# A nanobody against the toxin RelE

The surface we are looking at belongs to RelE, an addiction module toxin from Mycobacteriaceae. Our nanobody covers an exposed strand, the loop leading into it, and neighbouring helices where hydrophobic side chains lie among acidic ones. Every structure and outcome here is a computed prediction, and none comes from an experiment.

The target: MADRDAQPWRIELSKEVDQWLDTLPLKAKAQAVRALDLLSERGTELGMPHSRKLADRLWELRFRCERVNQRITSTVEPKRRIITLTTFGKQRNNKRKEVQRARNVLRRHRGDSR

The starting nanobody: EVQLVESGGGLVQPGGSLRLSCAASGRTFSSYNMAWFRQAPGQEREFVAGIWRNGDSTLYADSVRGRFTNSRDNSKNTLYLQMNSLRAEDTAVYYCAASPLIVKTGRGWRVFLDYWGQGTLVTVSS

We number each chain sequentially, without an antibody scheme. In the binder's CDR3, K104 makes backbone hydrogen bonds with target I11 and L13, while P100, L101, V103 and F112 cover hydrophobic residues around target L13 and V33. Binder R110 forms salt bridges with target D18 and D22. In CDR2, W52 rests on target P8, and R53 pairs with target D37 and E41.

Each round mutates the binder and compares it with the parent, the best design so far.

## Round 1: W52T/R107P/F112L

With W52T/R107P/F112L, predicted binding is much weaker. In the parent, W52 covers target P8, R107 grazes D18, and F112 touches L13, L21 and V33. The variant cannot be placed reliably, so we cannot single out a cause.

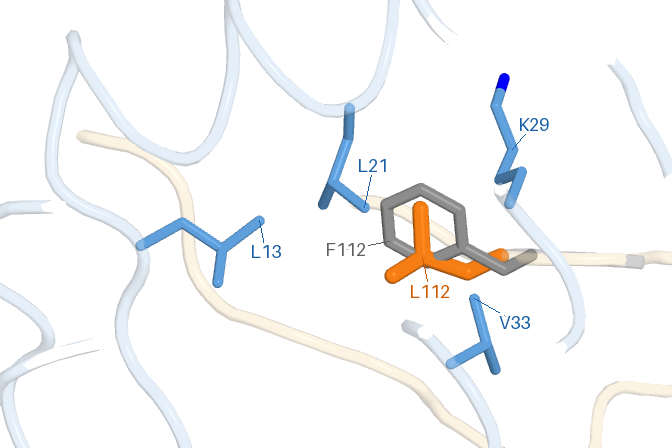
F112L by target L13, L21, K29 and V33, with the old side chain gray, the new one orange and target residues blue. Dashes in these pictures mark polar contacts in a single prediction; a bond that most other predictions lack is treated as absent in the text.

## Round 2: S57L/L101G/V103P

S57L/L101G/V103P greatly weakens predicted binding and leaves the pose uncertain. S57 has no lasting contact to lose, but L101 lies against target V33, L36 and D37, and V103 against I11 and L13. Glycine removes a side chain and proline constrains the backbone, so either could be costly.

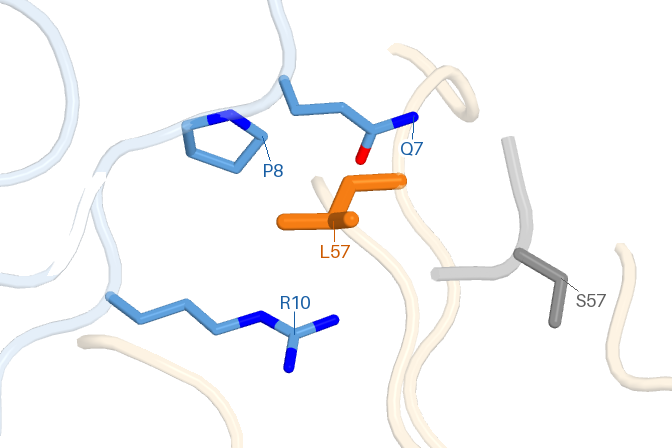
S57L, laid onto the parent's pose, near target Q7, P8 and R10.

## Round 3: S99A/F112L

For S99A/F112L, predicted binding is stronger, and we have a new parent. CDR3 position 99 makes no steady contact either way. L112 keeps only target V33, and binder R110 loses its hydrogen bond to the D18 backbone, but binder L113 now reaches K29, A30 and V33. The loop may settle better, though neither mutation can take sole credit.

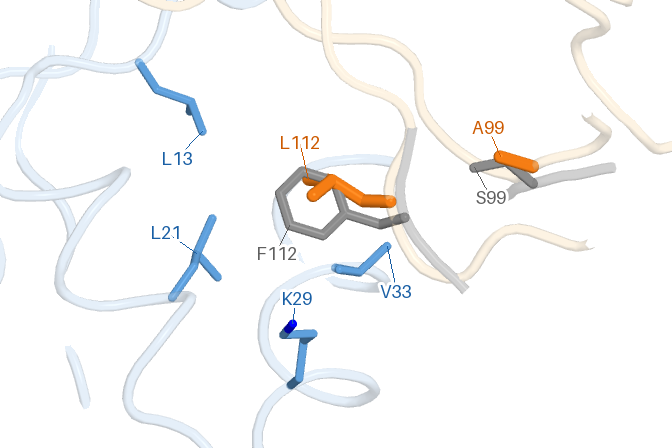
F112L and S99A, with target L13, L21, K29 and V33.

## Round 4: R110F/L113F

R110F/L113F makes predicted binding far weaker. F110 gives up the salt bridges to target D18 and D22 and gains nothing. F113 trades K29 for L26, while binder L101 loses V33 and T105 loses D18. The missing charge is a plausible cause, although the larger residue at 113 may contribute.

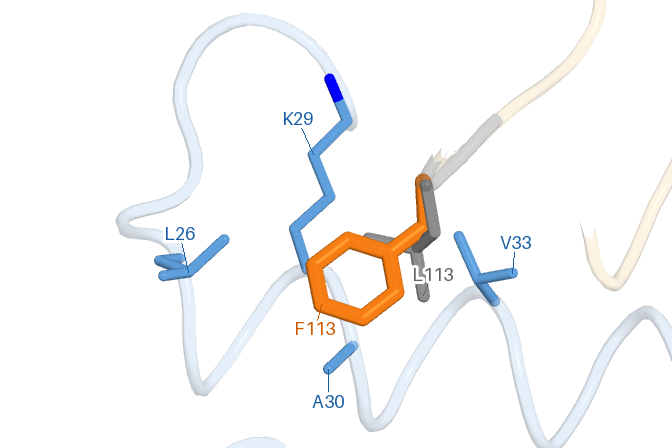
L113F among target L26, K29, A30 and V33.

## Round 5: P100Q

Now P100Q alone: predicted binding strengthens, and we carry it forward. Proline touches only target V33. Glutamine keeps that contact and extends to D37, donating a hydrogen bond that proline cannot. That seems to outweigh binder L113 slipping away from target K29.

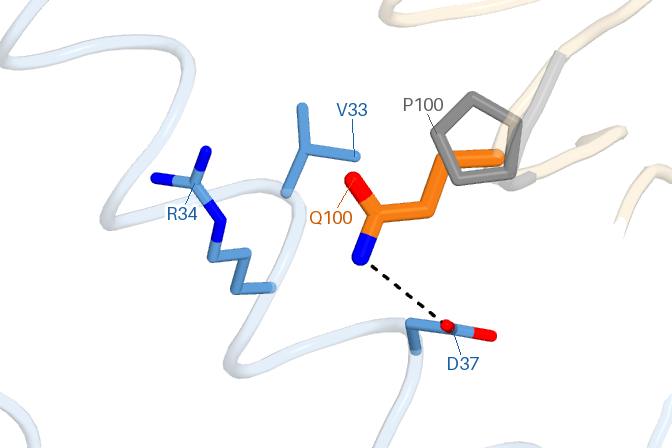
P100Q beside target V33, R34 and D37.

## Round 6: S57N

S57N leaves predicted binding about the same. In this parent, serine already hydrogen-bonds to target Q7. Asparagine keeps that bond and adds one to R10, with no evident benefit, so we keep serine.

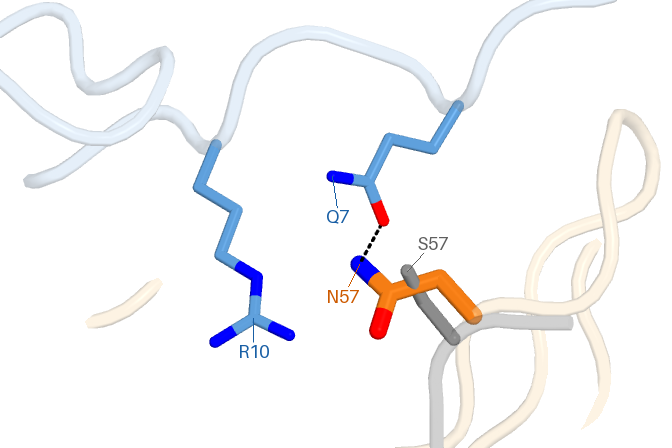
S57N with target Q7 and R10.

## Round 7: G55Y/K104T/R110K

With G55Y/K104T/R110K, predicted binding hardly moves, and the parent stays. In CDR2, Y55 gains contact with target A2, A6, Q7 and P8, while W52 loses its contact with R10. T104 lets go of target E12 but keeps the backbone bonds. K110 preserves the salt bridges and avoids arginine's close approach to the like-charged target K29. Gains and losses may cancel.

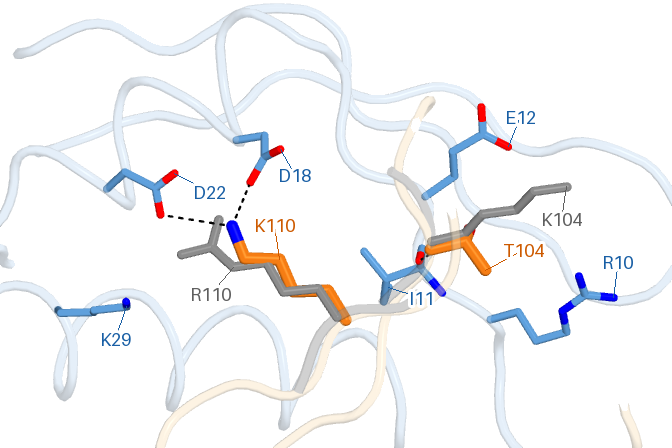
K104T and R110K, with target R10, I11, E12, D18, D22 and K29.

## Round 8: Q100P/K104E

Predicted binding becomes much weaker with Q100P/K104E. Restoring proline removes the hydrogen bond to target D37, undoing an earlier gain. E104 retains the backbone bonds but puts a negative charge beside target E12. Repulsion probably adds to the damage, though this pair does not isolate it.

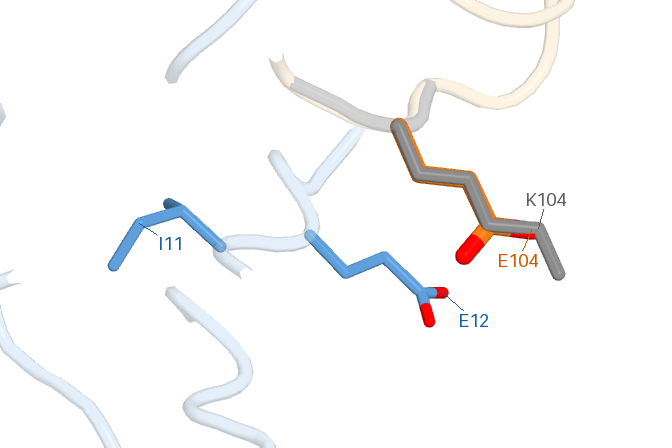
K104E next to target I11 and E12.

## Round 9: G55A

G55A makes no real difference to predicted binding. Glycine has no steady contact in this parent, and the added methyl only brushes target A6, Q7 and P8. Glycine stays.

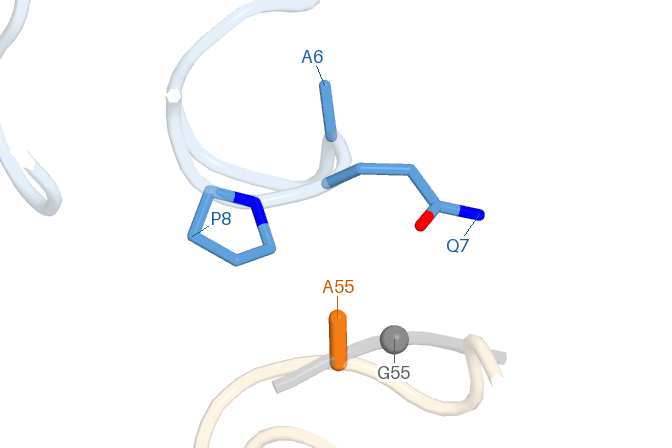
G55A near target A6, Q7 and P8.

## Round 10: Q100H

Q100H weakens predicted binding. Histidine only skims target V33 and D37, and the hydrogen bond disappears. As with proline, a rigid ring seems unable to match the reach of glutamine's flexible amide.

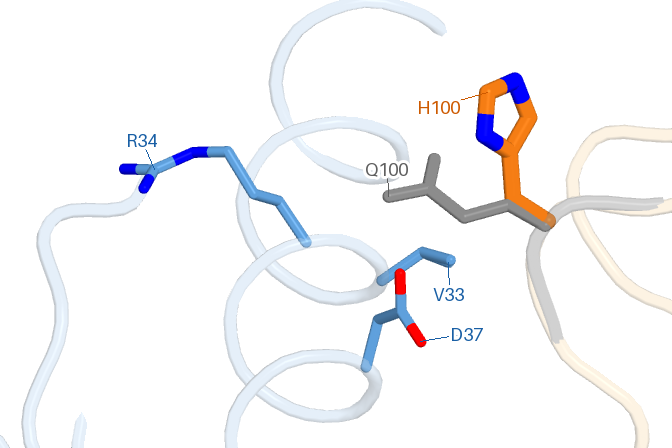
Q100H with target V33, R34 and D37.

## Round 11: T105N

After T105N, predicted binding is essentially unchanged. Threonine touches target L13 and D18, while asparagine leaves L13 and hydrogen-bonds to D18. It looks like an even trade of hydrophobic contact for polar, and we keep threonine.

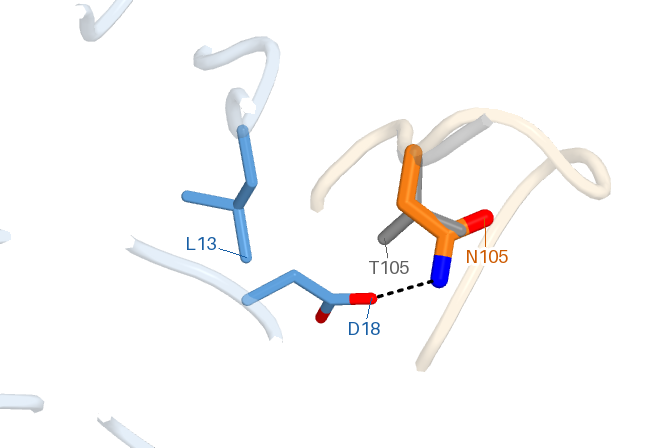
T105N by target L13 and D18.

## Round 12: S57F/L101W

S57F/L101W gives far weaker predicted binding, with no dependable pose. Phenylalanine cannot make serine's hydrogen bond to target Q7, and tryptophan may be too large for leucine's place against V33, L36 and D37. We cannot separate the effects.

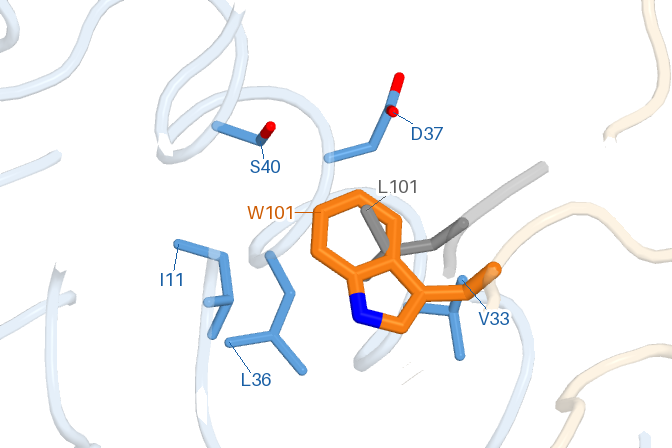
L101W among target I11, V33, L36, D37 and S40.

## Round 13: K104H

With K104H, predicted binding holds level, so lysine stays. Histidine keeps both the backbone bonds to target I11 and L13 and the contact with E12. This suggests that position 104 works mainly through its backbone.

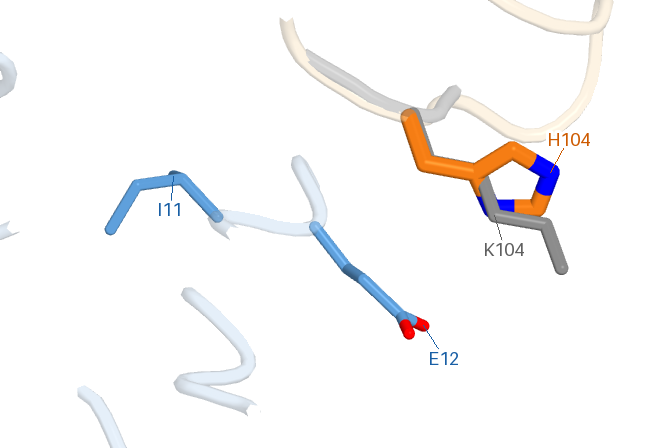
K104H alongside target I11 and E12.

## Round 14: S57L/R107G

S57L/R107G leaves predicted binding near that of the parent, which we keep. L57 swaps the hydrogen bond to target Q7 for contact with P8 and R10, and binder W52 loses R10. G107 drops the salt bridge that R107 makes to target D18 in this parent. Leucine's tolerance here points toward the CDR3 mutations as the problem in round 2.

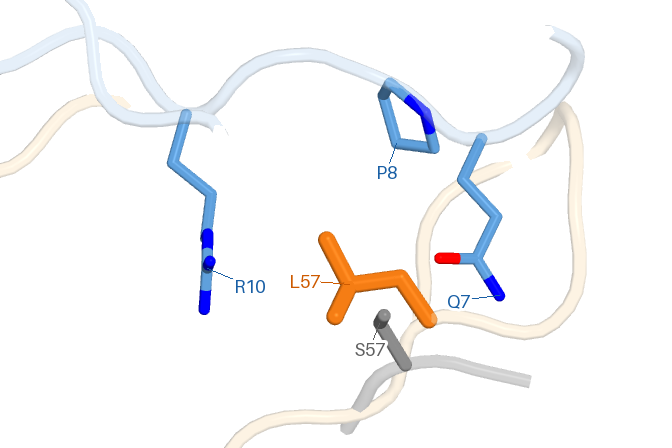
S57L near target Q7, P8 and R10.

## Round 15: W52F/S57D/R107K

W52F/S57D/R107K brings stronger predicted binding and becomes the parent. F52 keeps target P8 but releases R10, which now forms a salt bridge with D57. Binder D56 takes over hydrogen bonding to target Q7, and K107 loses the bridge to D18. The new charge pair is a likely explanation, but the mutations arrive together.

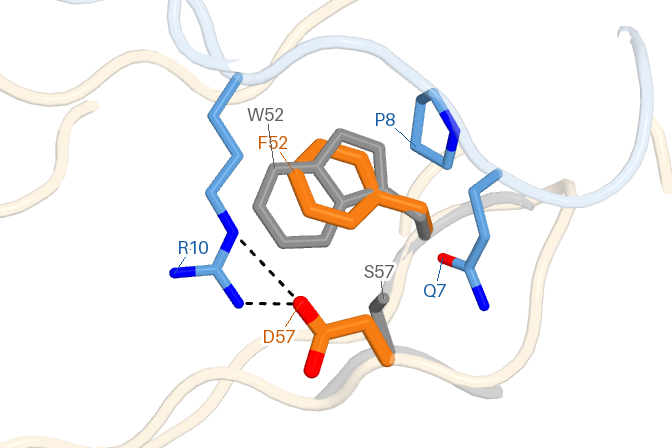
S57D and W52F, with target Q7, P8 and R10.

## Round 16: G55N

With G55N, predicted binding is weaker. In this parent, G55 makes a backbone hydrogen bond with target A6. Asparagine loses it, only grazing Q7 and P8, and binder D56 loses its bond to Q7. Earlier substitutions here were tolerated, but that parent lacked these bonds, so the loop may now depend on glycine.

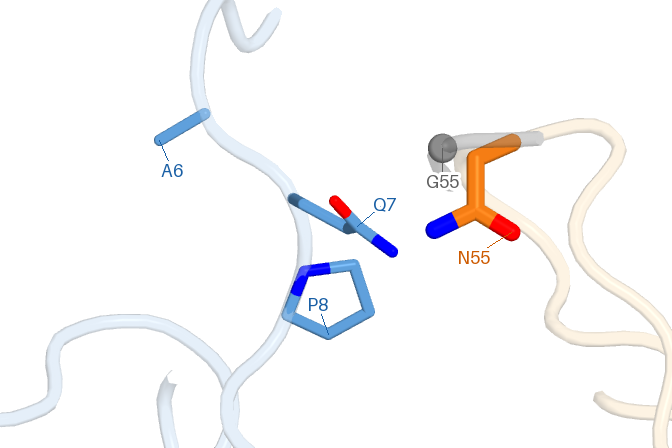
G55N by target A6, Q7 and P8.

## What this target wants from a binder

The best design comes from round 15 and carries W52F/S57D/S99A/P100Q/R107K/F112L. Its predicted binding is far stronger than the starting design's, and its interface is modelled with confidence.

Its sequence: EVQLVESGGGLVQPGGSLRLSCAASGRTFSSYNMAWFRQAPGQEREFVAGIFRNGDDTLYADSVRGRFTNSRDNSKNTLYLQMNSLRAEDTAVYYCAAAQLIVKTGKGWRVLLDYWGQGTLVTVSS

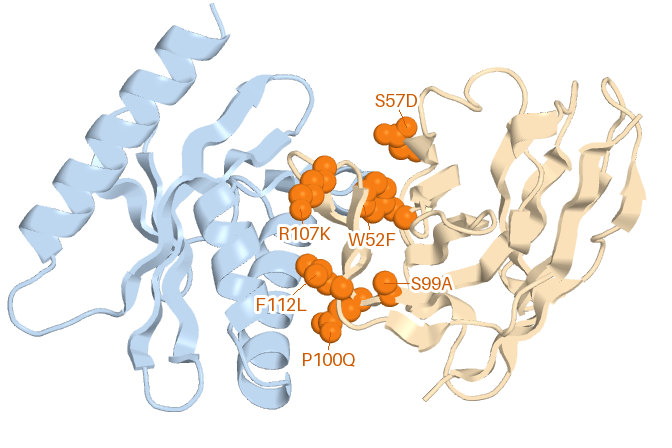
The final complex, target pale blue and binder pale orange, with side chains that differ from the start as orange spheres.

The predictions favor a CDR3 that pairs its backbone at 104 with the target's strand and covers the adjoining hydrophobic patch with aliphatic side chains: L101, V103, L112 and L113. At 100 they prefer glutamine against target V33 and D37, although its hydrogen bond is not evident in the final model.

Around that core, they favor complementary charges: a positive side chain at 110 for target D18 and D22, R53 (never varied) for D37 and E41, and D57 for R10. The best CDR2 also has an aromatic at 52 over target P8 and glycine at 55. Position 105 accepts threonine or asparagine, and the salt bridge from 107 appears dispensable.

They argue against proline or histidine at 100, and against asparagine at 55 once the loop bonds to target A6. More tentatively, since these mutations come in combinations, avoid glycine or tryptophan at 101, proline at 103, an acid at 104, and losing the positive charge at 110.